A nanobody against 50S ribosomal protein L6

The surface of 50S ribosomal protein L6 covered by this nanobody consisted of a helix, a neighbouring strand and the loops around them, with charged side chains set among aromatic ones. All structures and binding outcomes described here were predicted by computer, and none came from an assay.

Target sequence: MVENLVTGVTQGFKKELDITGVGYRANMQGNTLRLALGYSHDVSYEQPAGIKITTPSARNDVIVIEGNDAQQVGQVAAEIREFRGPEPYKGKGVRYRGEFIFRKEGKKK

Starting nanobody: QVQLQESGGGLVQPGGSLRLSCAASGTDFSIHMVGWYRQAPGKERELVASISSLGNKAYAESVEGRFTISRDNVKNTLYLQMNSLKPEDTAMYYCRDADTDSWGQGTQVTVSS

Predicted structure:
Amino acid sequence: MVENLVTGVTQGFKKELDITGVGYRANMQGNTLRLALGYSHDVSYEQPAGIKITTPSARNDVIVIEGNDAQQVGQVAAEIREFRGPEPYKGKGVRYRGEFIFRKEGKKK
Amino acid sequence: QVQLQESGGGLVQPGGSLRLSCAASGTDFSIHMVGWYRQAPGKERELVASISSLGNKAYAESVEGRFTISRDNVKNTLYLQMNSLKPEDTAMYYCRDADTDSWGQGTQVTVSS
């Protein structure tokens, strides 16, 4: 952490999640993140104190998590990804931006 | 190793209540993301509720306001209080510890008149 507190220039910590899948999406409704992840009903996740969640993409396929505590930001991102992590082949689900899909090297042994 | 044992399922009339429990050994629920999933016949297993190590909760929209997830750190036990039950809540309910990718064997909940 380079700077802990600088008025007006503090760059918080940020994690971005990508959502892949037909009909999969997320948007903020007040303080609640609502996720459509292919389940029979949407998932509701209350925005934690100290965290700002936004859904900036017009297609509602990106979730941005920001805060001034790197561990909290990372943990919240991990919590949201756990609602439906990426599947091995088509990659449907929630993943960290830039997350690699598993390598398919050789046989499992 | 990690063992998760669910209990509290059963047959109940619509509008009734049940409380599910998941006792854990070989893991520490207080510092993990843990939750309840359910699977109805012919459907995939889906998230019902979760609680994170930070205490942040998520719910399926269909159960929000009716179900409450909680955790007892002394007993290392996860709970799901299920009120105002509906026939569509009928499913096998599973406890999951996401940090260890562990599942219980499930407890059946049947809501039927």
């Amino acid at each position: 952490m380079v700077e802990n507190l600088v008025t007006g220039v503090t760059q918080g910590f940020k994690k971005e999640l990508d959502i892949t899948g037909v009909g999969y999406r997320a948007n903020m409704q007040g303080n609640t993140l609502r996720l459509a992840l292919g389940y029979s009903h949407d998932v509701s996740y209350e925005q934690p104190a100290g965290i700002k969640i936004t859904t900036p993409s017009a297609r509602n396929d990106v979730i941005v998590i920001e805060g001034n505590d790197a561990q909290q930001v990372g943990q919240v991102a991990a919590e949201i990804r756990e609602f439906r992590g990426p599947e091995p082949y088509k990659g449907k689900g929630v993943r960290y931006r830039g997350e690699f899909i598993f390598r398919k090297e050789g046989k499992k042994k | 190793q990690v063992q998760l044992q669910e209990s509290g399922g059963g047959l109940v009339q619509p509008g009734g209540s049940l409380r599910l429990s998941c006792a854990a050994s070989g893991t520490d629920f207080s510092i993990h993301m843990v939750g309840w999933y359910r699977q109805a016949p012919g459907k995939e297993r889906e998230l019902v509720a979760s609680i994170s190590s930070l205490g942040n909760k998520a719910y399926a929209e269909s159960v929000e306001g009716r179900f409450t997830i909680s955790r007892d750190n002394v007993k290392n036990t996860l709970y799901l209080q299920m009120n105002s039950l509906k026939p569509e809540d009928t499913a096998m309910y599973y406890c999951r510890d996401a940090d260890t990718d562990s599942w219980g064997q499930g407890t059946q909940v049947t809501v039927s008149s």

Residues were numbered sequentially along each chain, not by an antibody scheme. At the start, the nanobody's M33, S52, L54, R96 and A98 met the target helix, from Q75 to F83. Its L47 and A58 lay against a hydrophobic patch formed by target V43, Y45 and F83, while its Y59 and E61 paired backbone to backbone with target S44 and D42.

1. The first round tried A58V in CDR2, and computed binding fell sharply. Alanine had rested against target Y45 and F83, whereas with valine the nanobody could not be placed reliably. The branched side chain was probably too bulky for the space beside those rings, and the starting design was kept.

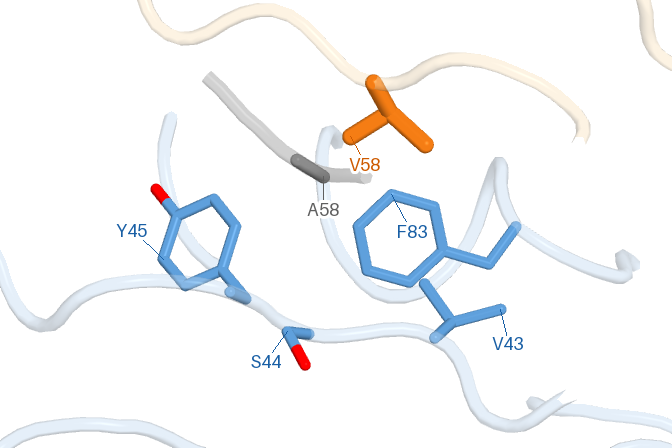
A58V beside target V43, S44, Y45 and F83, with the old side chain gray, the new one orange and target residues blue. Here and below, any dashes link polar atoms that lie close in one sampled model; only those that persist from model to model count as bonds in the text.

2. With I31T in CDR1, predicted binding was stronger, and this became the best design so far. Neither isoleucine nor the smaller, more polar threonine touched the target consistently, so the contacts did not explain the gain.

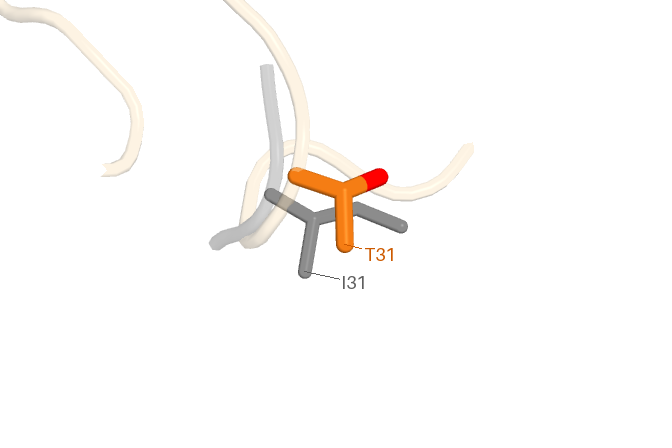
I31T, with no target residue close enough to be drawn.

3. M33I, also in CDR1, raised computed binding and was carried forward alongside I31T. Methionine had lain against target E79, E82 and F83, while isoleucine sat on A78 and E79. A shorter, less flexible hydrophobic side chain may have settled more easily onto the helix.

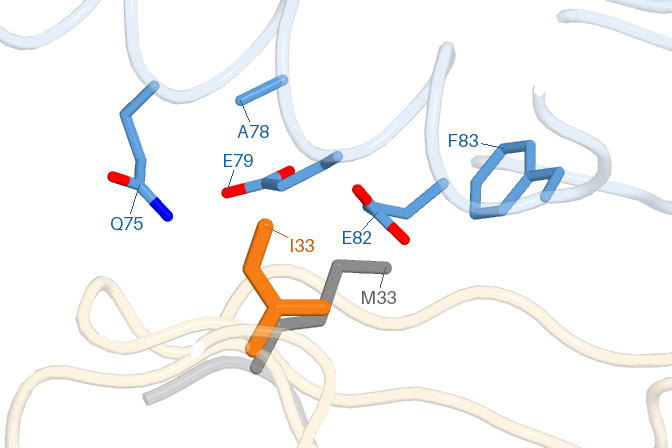
M33I with target Q75, A78, E79, E82 and F83.

4. At the same position, I33P made predicted binding much weaker. Isoleucine's packing on target A78 and E79 disappeared, and proline found no lasting contact in its place. Its ring probably fell short of the helix and may also have strained the nanobody's backbone.

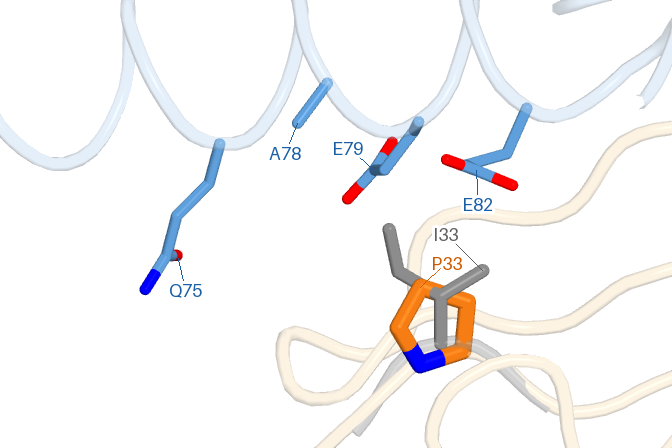
I33P with target Q75, A78, E79 and E82.

5. S50G in CDR2 sent computed binding far down. Serine had only grazed target F83, yet the glycine variant had no dependable bound arrangement. So light a contact hardly accounted for the loss; serine may instead have helped hold the shape of the binding face.

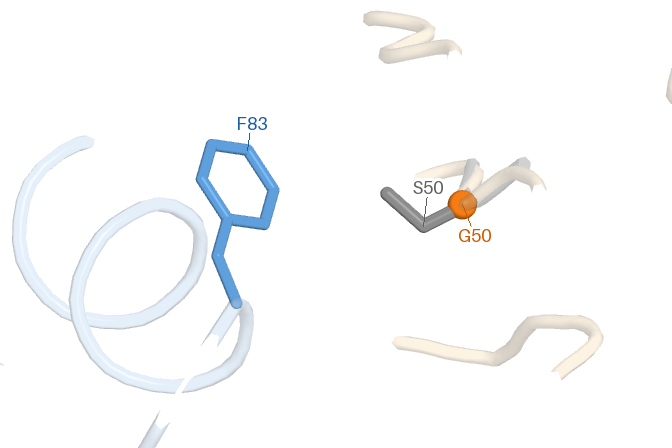
S50G near target F83.

6. After A98R in CDR3, predicted binding was far weaker. Alanine had sat against target E82, but with arginine the complex became uncertain. Although arginine can pair with glutamate, there may have been no room here for so long a side chain.

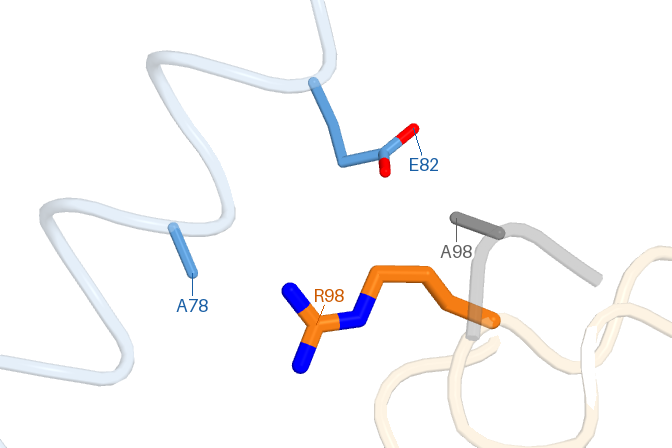
A98R with target A78 and E82.

7. S52N in CDR2 lowered computed binding greatly. Like serine, asparagine packed on target E79 and hydrogen-bonded to it. New hydrogen bonds ran from nanobody Y37, S50 and S53 to the helix, but nanobody N56 lost its bond to E79. The larger side chain may have forced a poorer fit that the added bonds could not repay.

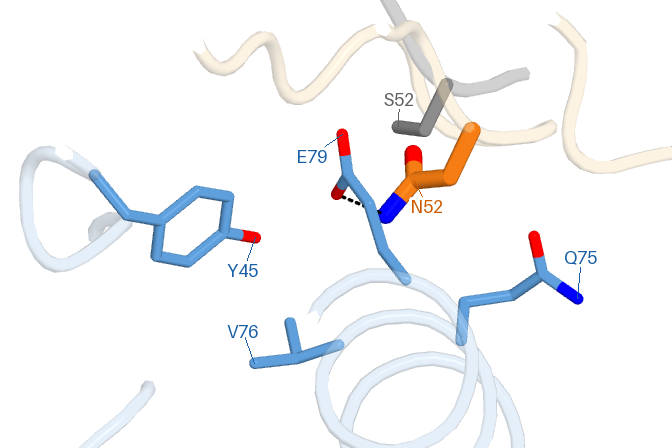
S52N among target Y45, Q75, V76 and E79.

8. This round tried A58H, and predicted binding was much weaker. Alanine's fit against target Y45 and F83 gave way to a complex with no trustworthy placement. As with valine, crowding was the likely cause.

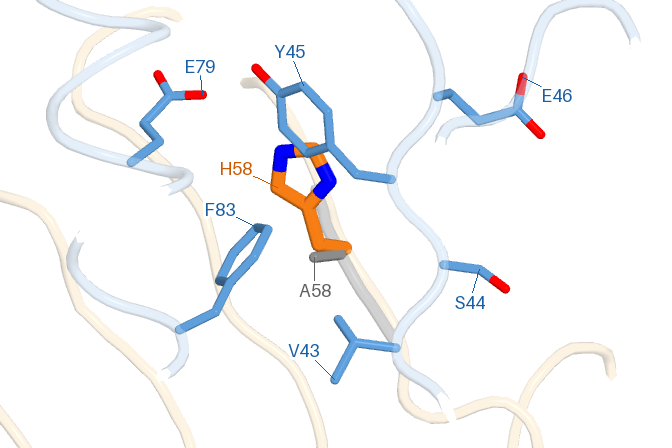
A58H laid onto the earlier design's pose, with target V43, Y45, E79 and F83.

9. Computed binding dropped steeply with K57G in CDR2. Lysine had brushed target S44, Y45 and E46, and glycine brushed Y45, E46 and E79. Nanobody Y37 gained a hydrogen bond to the backbone of target E82 and nanobody S52 met target Q75, but the bond from N56 to target E79 was lost. Removing the lysine may have disturbed how CDR2 sat.

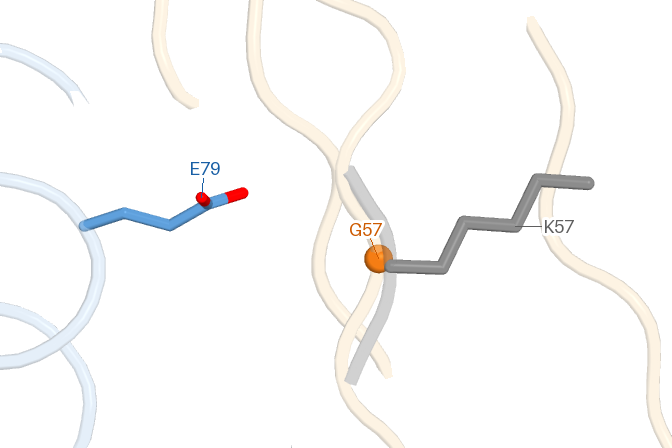
K57G near target E79.

10. S52G strengthened predicted binding and joined I31T+M33I in the best design so far. Serine's hydrogen bond and packing with target E79 shrank to a glancing contact. Taken with the asparagine result, this suggested that room next to the helix mattered more than a hydrogen bond from this position.

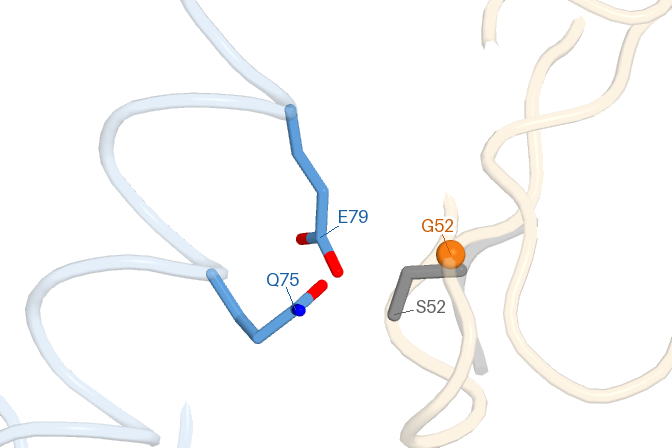
S52G with target Q75 and E79.

11. With A58S, computed binding went down a long way. Serine kept alanine's contact with target F83 but lost that with Y45. Since serine is only a little larger, the cost may have come partly from putting a polar hydroxyl into a hydrophobic patch.

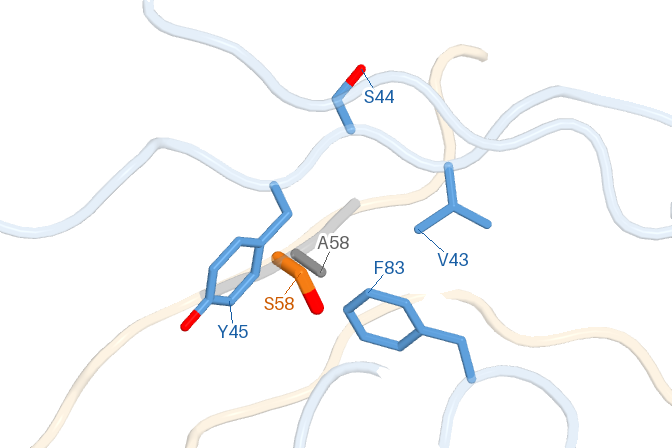
A58S beside target V43, S44, Y45 and F83.

12. Y59L in CDR2 left predicted binding about the same and was not adopted. Leucine preserved the backbone hydrogen bond with target S44, although nanobody A58 no longer packed on target Y45. A bond between main chains needs no particular side chain, which probably explained the tolerance.

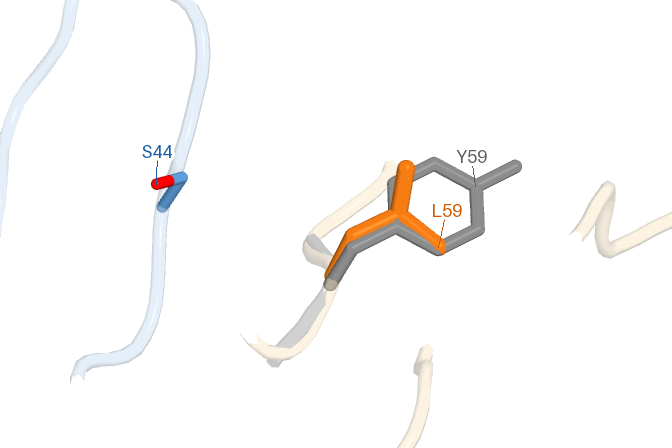
Y59L next to target S44.

13. I33L weakened predicted binding. In the best design so far, isoleucine touched target A78, E79 and E82, while leucine missed A78. Elsewhere, nanobody E44, S53 and L54 gained contacts, but L47 came off target Y39 and N56 stopped packing on target Y45. The two side chains are equal in size, so the position of the branch seemed to matter.

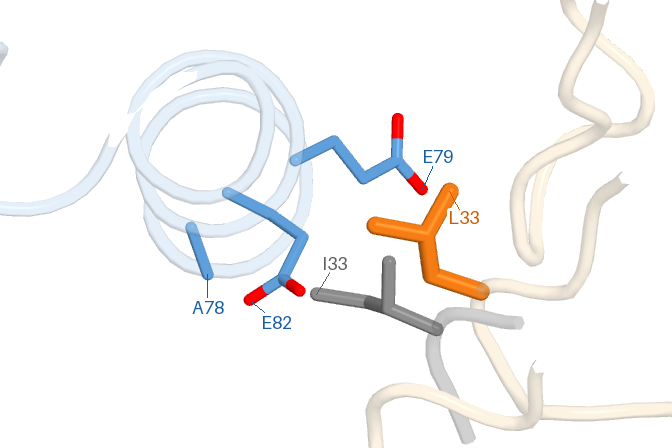
I33L with target A78, E79 and E82.

14. Next came K57I, and computed binding fell heavily. Isoleucine skimmed target S44, Y45 and E46 just as lysine had, so the contacts offered no explanation. Both replacements tried here removed a positive charge near the acidic target E46, which may have cost some electrostatic attraction.

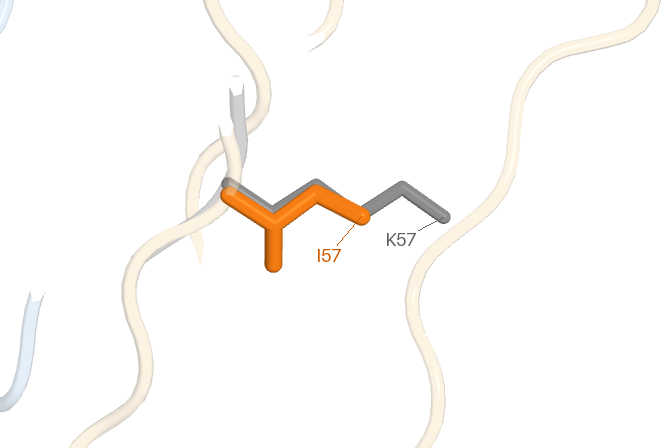
K57I, with no target residue near enough to be shown.

15. Predicted binding was far weaker with A58K. Where alanine had nestled against target Y45 and F83, lysine left the nanobody without a credible position. A long, charged side chain was presumably ill suited to a tight, nonpolar site.

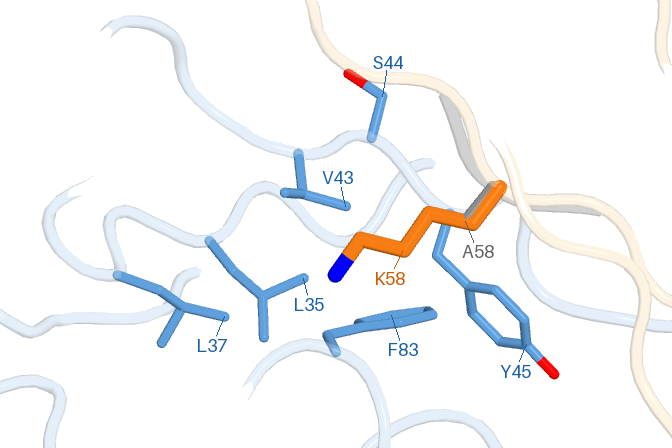
A58K laid onto the earlier design's pose, with target L35, L37, V43, Y45 and F83.

16. L54Y in CDR2 made little difference to computed binding, so leucine stayed. Leucine had leaned on target Q72; tyrosine did too, while also reaching Q75 and hydrogen-bonding to the Q72 backbone. The added contacts brought no evident benefit, perhaps because water competed for these polar partners.

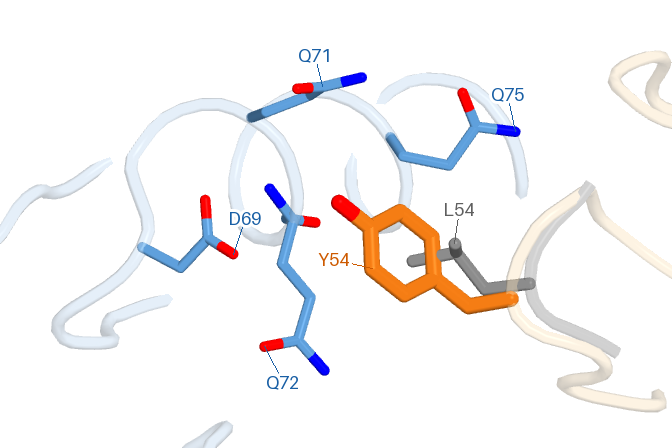
L54Y with target D69, Q71, Q72 and Q75.

17. With L54E, predicted binding was essentially unchanged, and leucine was again retained. Packing on target Q72 dwindled to a faint touch. Aliphatic, aromatic and acidic side chains had now fared alike, suggesting that this position contributed little.

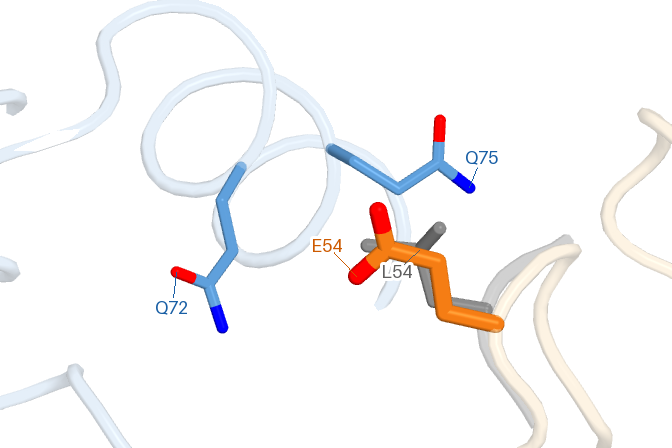
L54E with target Q72 and Q75.

18. G52T drove computed binding sharply down. Glycine had been in light contact with target E79, and with threonine no reliable complex emerged. Its branched side chain probably crowded the helix, consistent with glycine outdoing serine and serine outdoing asparagine.

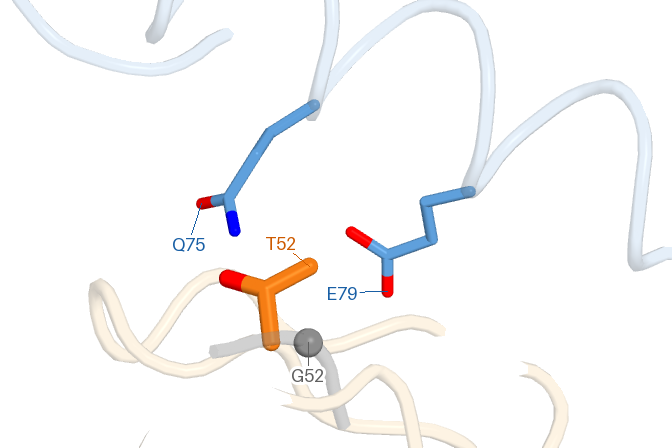
G52T with target Q75 and E79.

The best design overall was I31T+M33I+S52G. Its predicted binding was far stronger than that of the starting nanobody, and its interface was modelled with confidence.

Final nanobody: QVQLQESGGGLVQPGGSLRLSCAASGTDFSTHIVGWYRQAPGKERELVASIGSLGNKAYAESVEGRFTISRDNVKNTLYLQMNSLKPEDTAMYYCRDADTDSWGQGTQVTVSS

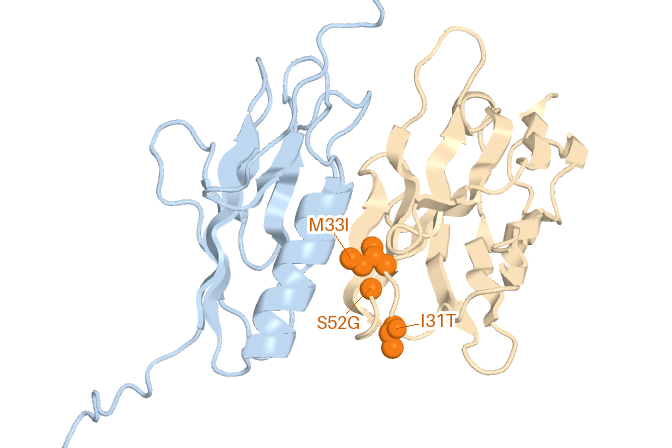
The whole final complex, with the target pale blue, the nanobody pale orange and the side chains that differ from the start as orange spheres.

The predictions favored a close fit against the target's helix and hydrophobic patch. Nanobody position 58 did best with alanine against target Y45 and F83, position 52 with glycine beside target E79, and position 33 with isoleucine across target A78, E79 and E82. Alanine was preferred to arginine at 98, facing target E82. Nanobody T31, S50 and K57 were also favored despite having little or no direct contact, whereas positions 54 and 59 tolerated the substitutions tried.

The rest of the modelled interface drew heavily on framework residues, whose importance was not tested by substitution. Nanobody L47 packed on target Y39, V43 and F83, nanobody E44 and E61 formed salt bridges with target R84 and R34, and nanobody E46 and Y37 hydrogen-bonded to target S40 and the E82 backbone. From CDR2, N56 bonded to target Y45 and E79, and the backbone pairing with target D42 and S44 persisted.

For this target, then, the predictions favored compact side chains at the closest points of approach, with the surrounding polar contacts preserved. They counted against added bulk at 52, 58 or 98, a polar group at 58, proline or leucine at 33, glycine at 50, and loss of the lysine at 57. Extra hydrogen bonds alone were no guide to stronger computed binding.